# A minibinder on a nucleotidyltransferase domain, swap by swap

The starting design was a helical minibinder of 65 residues, modelled against a nucleotidyltransferase domain-containing protein from a Planctomycetota bacterium. Every structure and binding outcome here comes from computation, and nothing was measured.

Target sequence: MDRDRLVEAFRAALAPFSWARFAYLFGSAARGDDRPGSDVDVAVWAAEDPSANDLLTLADALCRAGGRDDVEVVLLSRLGPLFLREVIKDGVLLLERDRDERVVWVARVLSDWYDFEPTHTLWREAFWDAIGRKGARGEAALR

Starting design: SDKDYLRSIAAGAVKAGSFRAFNNFLYALSKIAKANNMEEYVEFFKELLKEEDFRRLALKYFASQ

Binder helices 2, 3 and 4 gathered around a helical stretch of the target that presented the aromatic side chains F116, W123, F127 and W128. Helix 2 also reached a neighbouring patch around target P81, L82 and F83. Salt bridges joined binder R20 to target D41 and E72, and binder K46 to target D129.

## Around the target's W123 and F127

The first swap, L49G, removed a helix 3 side chain that rested on target F127. Predicted affinity decreased sharply, and the variant could not be placed reliably on the target. Glycine probably cost both a hydrophobic contact and some helix stability.

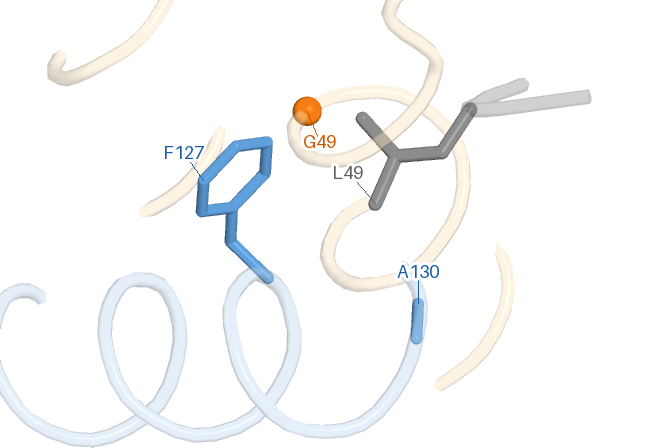
L49G laid onto the earlier design's pose, with the old side chain in gray, the new residue in orange and target F127 and A130 in blue. These views use one predicted model apiece and draw its polar contacts as dashes; the text follows the consensus of the predictions, so the two can differ.

The next variant paired A58M with F62L in helix 4. The alanine had touched target F127, and the phenylalanine had lain among target W123, R124, F127 and W128. The pair ranked worse and gave no dependable binding geometry. Crowding by methionine or the loss of a broad ring could each have been responsible.

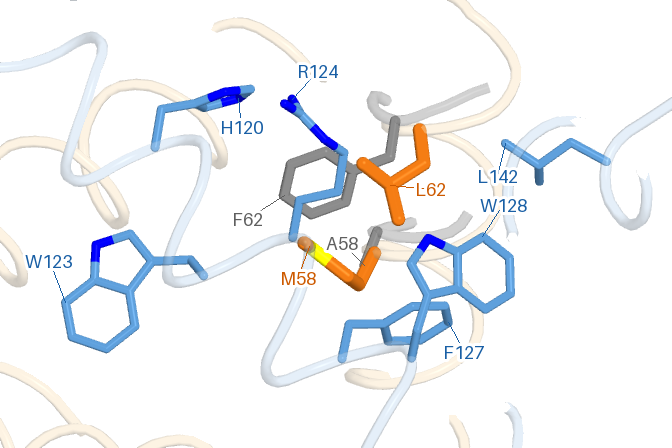
A58M and F62L near target W123, R124, F127 and W128.

Y27M and A58L replaced the tyrosine lying against target P81 and F116, and the alanine beside target F127. Together they were expected to reduce affinity, and the binder's position became uncertain. Both variants that enlarged binder position 58 had lost ground, hinting at limited room, but each had also removed an aromatic ring elsewhere.

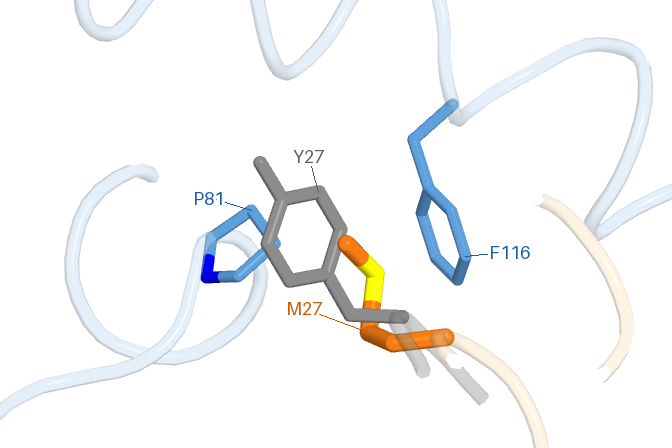
Y27M beside target P81 and F116.

L29W put tryptophan in place of a helix 2 leucine that touched target W123. The swap was predicted to be very harmful. No well-defined complex emerged, perhaps because the bulky indole could not fit where several binder side chains already converged.

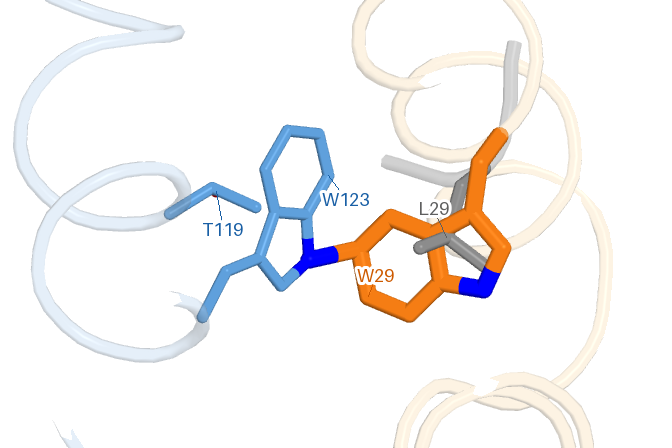
L29W near target T119 and W123.

A33G and F45A trimmed two more neighbours of target W123, of which the phenylalanine also reached target A126 and F127. The variant ranked far worse and had no clear placement. Glycine may have loosened helix 2, or alanine may have left a hollow beside helix 3.

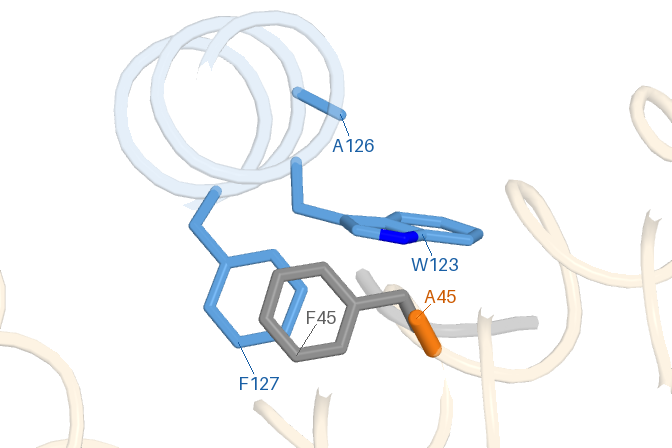
F45A beside target W123, A126 and F127.

L26M exchanged another binder leucine on target W123 for methionine. Predicted affinity decreased, and the model was too uncertain to assign new contacts. Both residues are hydrophobic and similar in size, so leucine's branched, less flexible shape may have mattered.

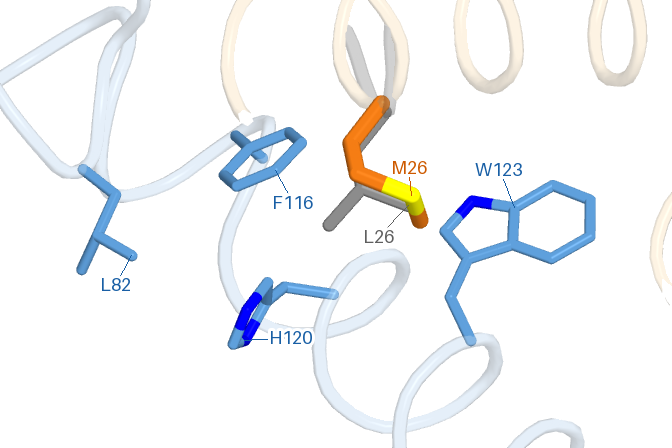
L26M among target L82, F116, H120 and W123.

L26N and L49E made polar residues of the leucines touching target W123 and F127, respectively. This was expected to reduce affinity greatly, and no trustworthy arrangement was found. Burying an amide or a charge against aromatic rings was probably costly, though their separate effects were unknown. The starting design remained the best design so far.

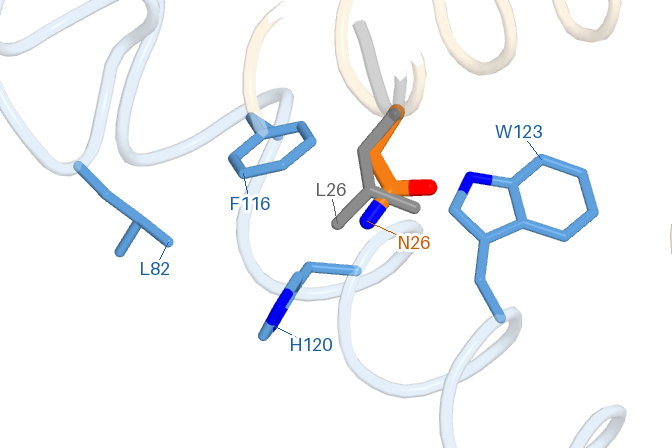
L26N among target L82, F116, H120 and W123.

## Beside the target's D41 and F83

R20Y replaced the helix 2 arginine that formed salt bridges with target D41 and E72 and leaned on target F83. Predicted affinity increased greatly, making this the best design so far. The tyrosine hydrogen-bonded to target D41 and nestled among target F26, R31, V74, L79 and F83.

Nearby, binder F19 gained contact with target F83, and binder N23 with target G80 and F83, while binder S30 drew away from target T119. The site appeared to be a largely hydrophobic pocket despite its acidic residues, and tyrosine could fill it while still offering the aspartate a polar partner.

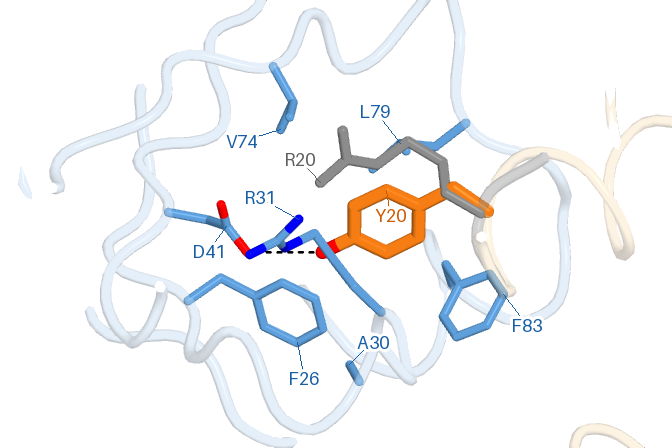
R20Y among target F26, R31, D41, V74, L79 and F83.

## Where helices 3 and 4 met the aromatic face

With R20Y carried forward, Y61I and F62L changed two adjacent rings in helix 4. Binder Y61 touched target L82 and F83 and hydrogen-bonded to target H120, while binder F62 still met target W123, R124, F127 and W128. The variant ranked far worse than the best design so far and lacked a reliable binding mode. The smaller side chains probably covered less surface, and isoleucine could not supply the hydrogen bond. F62L had now appeared in two losing variants, though never alone.

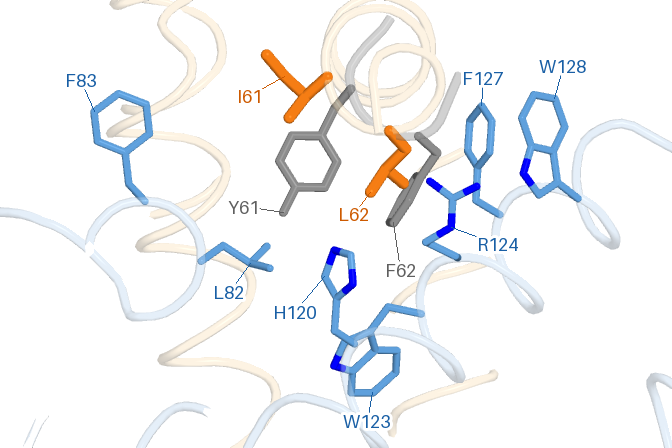
Y61I and F62L near target L82, F83, H120, W123, R124, F127 and W128.

I32V and F45H came together. Binder I32 had no consistent contact with the target, whereas binder F45 lay against target W123, A126 and F127. The pair was predicted to be helpful, and both swaps were kept. The valine likewise made no lasting contact, and the histidine touched only target W123. Binder S30 regained target T119, and binder M38 lost a contact with target L122. These shifts did not clearly explain the gain, and neither swap could be credited alone.

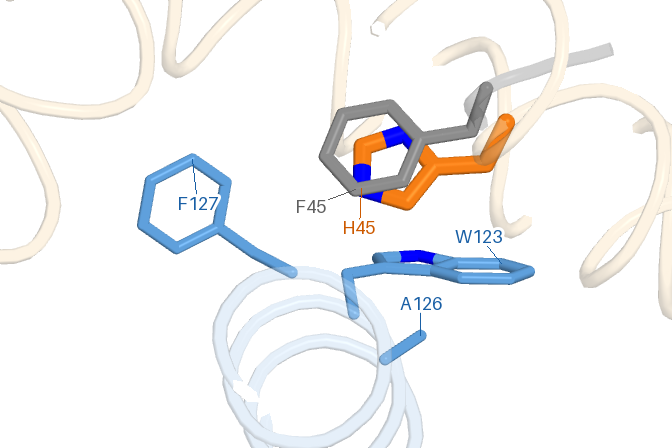
F45H beside target W123, A126 and F127.

## The flanking contacts at target F83 and W128

F19L exchanged the binder ring resting on target F83 for leucine. It was expected to enhance affinity and joined the best design so far. The leucine kept the same partner, so the contacts offered no explanation, although it may have fitted more comfortably beside binder Y20.

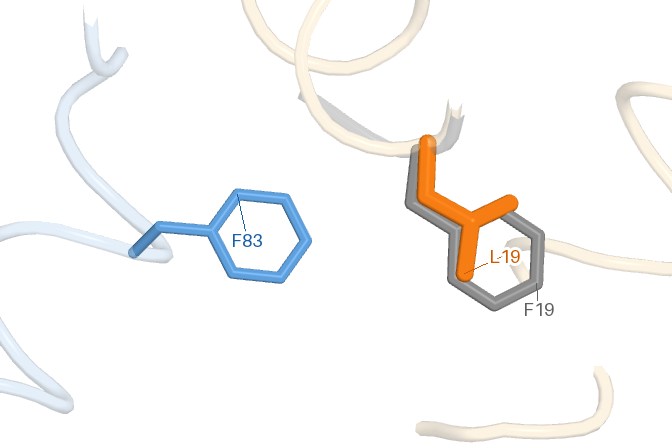
F19L beside target F83.

L59A shortened a helix 4 leucine that touched target F127 and W128. The swap was predicted to be harmless but brought no clear gain, so the leucine stayed. Alanine retained target F127 and traded target W128 for L142, suggesting that bulk was dispensable here.

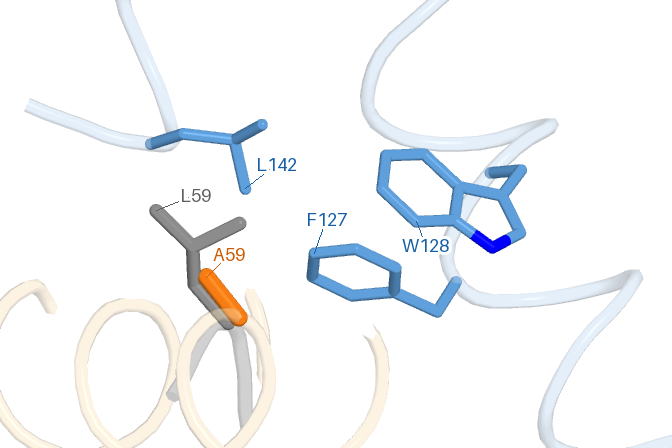
L59A near target F127, W128 and L142.

## The target backbone from R78 to G80

N24R replaced a binder asparagine that hydrogen-bonded to the backbone of target R78 and G80. Predicted affinity decreased. Arginine kept only the bond to R78, plausibly because its long side chain could not match the short amide's geometry.

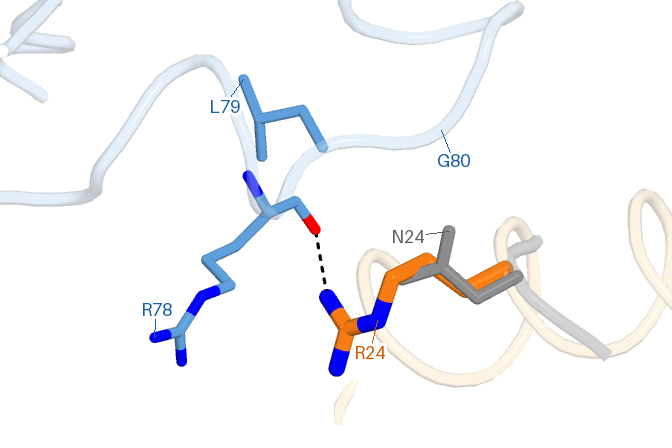
N24R beside target R78, L79 and G80.

N24K changed the same asparagine, this time alongside Q65A, which shortened the binder's terminal residue where it touched target L82. The variant ranked worse, and neither swap was kept. Lysine lay against target R78 and L79 without either backbone bond, and alanine made no persistent contact. The result fitted a preference for asparagine, although the terminal swap may have contributed.

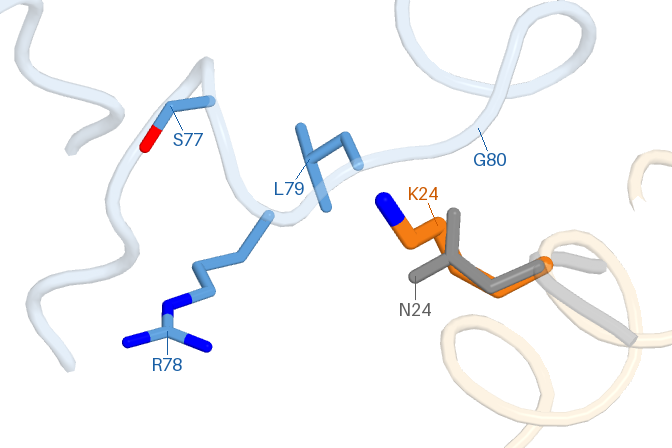
N24K beside target S77, R78, L79 and G80.

## Helix 3 along the target's W123

H45Q replaced the binder histidine touching target W123. Predicted affinity was essentially unchanged, and histidine was retained. Glutamine kept that contact and added a hydrogen bond to the same residue's backbone, while binder K46 lost its contact with target A126 and its salt bridge to target D129. The gain and losses may have offset each other.

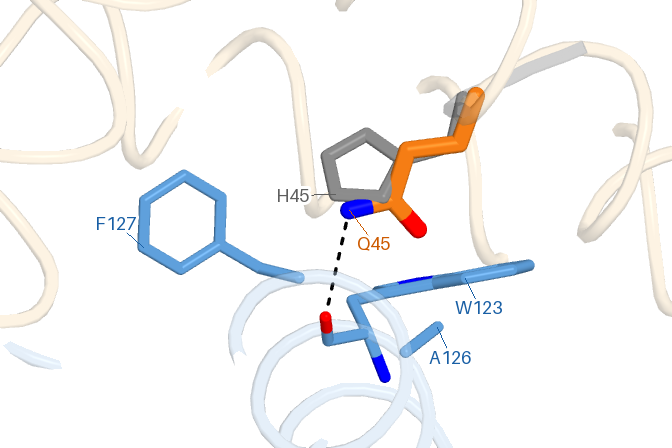
H45Q beside target W123, A126 and F127.

M38L put leucine in place of the binder methionine lying against target T119 and W123. The variant ranked about the same and was not adopted. Leucine only grazed target T119, L122 and W123, and binder S30 no longer pressed against target T119. Close packing at this spot seemed to contribute little.

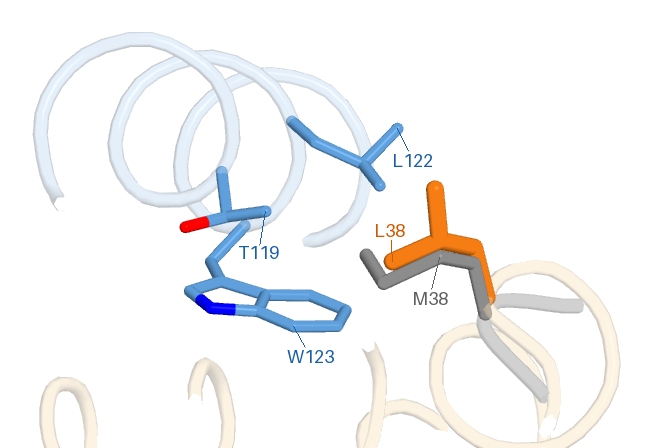
M38L near target T119, L122 and W123.

## The interface as a whole

The best design overall carried F19L, R20Y, I32V and F45H. It ranked far better than the start, and its interface was predicted with confidence.

Final design: SDKDYLRSIAAGAVKAGSLYAFNNFLYALSKVAKANNMEEYVEFHKELLKEEDFRRLALKYFASQ

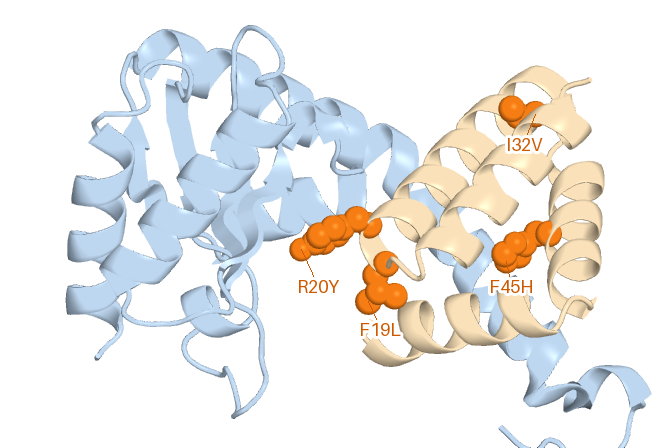
The final complex, with the target in pale blue, the binder in pale orange and the side chains that differ from the start as orange spheres.

At the pocket lined by target F26, V74, L79 and F83, the predictions strongly favored tyrosine over arginine at binder position 20, where it combined ring packing with a hydrogen bond to target D41. Alongside it, they preferred leucine to phenylalanine at binder position 19, and asparagine at 24, which bonded to the target backbone.

Around target W123 and F127, they favored a close hydrophobic fit, with leucines at binder positions 26, 29 and 49. They also supported keeping the binder's aromatic Y27, Y61 and F62 and its small A33 and A58, though that evidence came only from paired swaps. Other binder positions were more forgiving: 45 accepted histidine or glutamine, 38 methionine or leucine, and 59 leucine or alanine.

The predictions argued against glycine in the binder's contact helices, tryptophan at position 29, long basic side chains at 24, polar residues at 26 and 49 together, and even the similarly sized methionine at 26.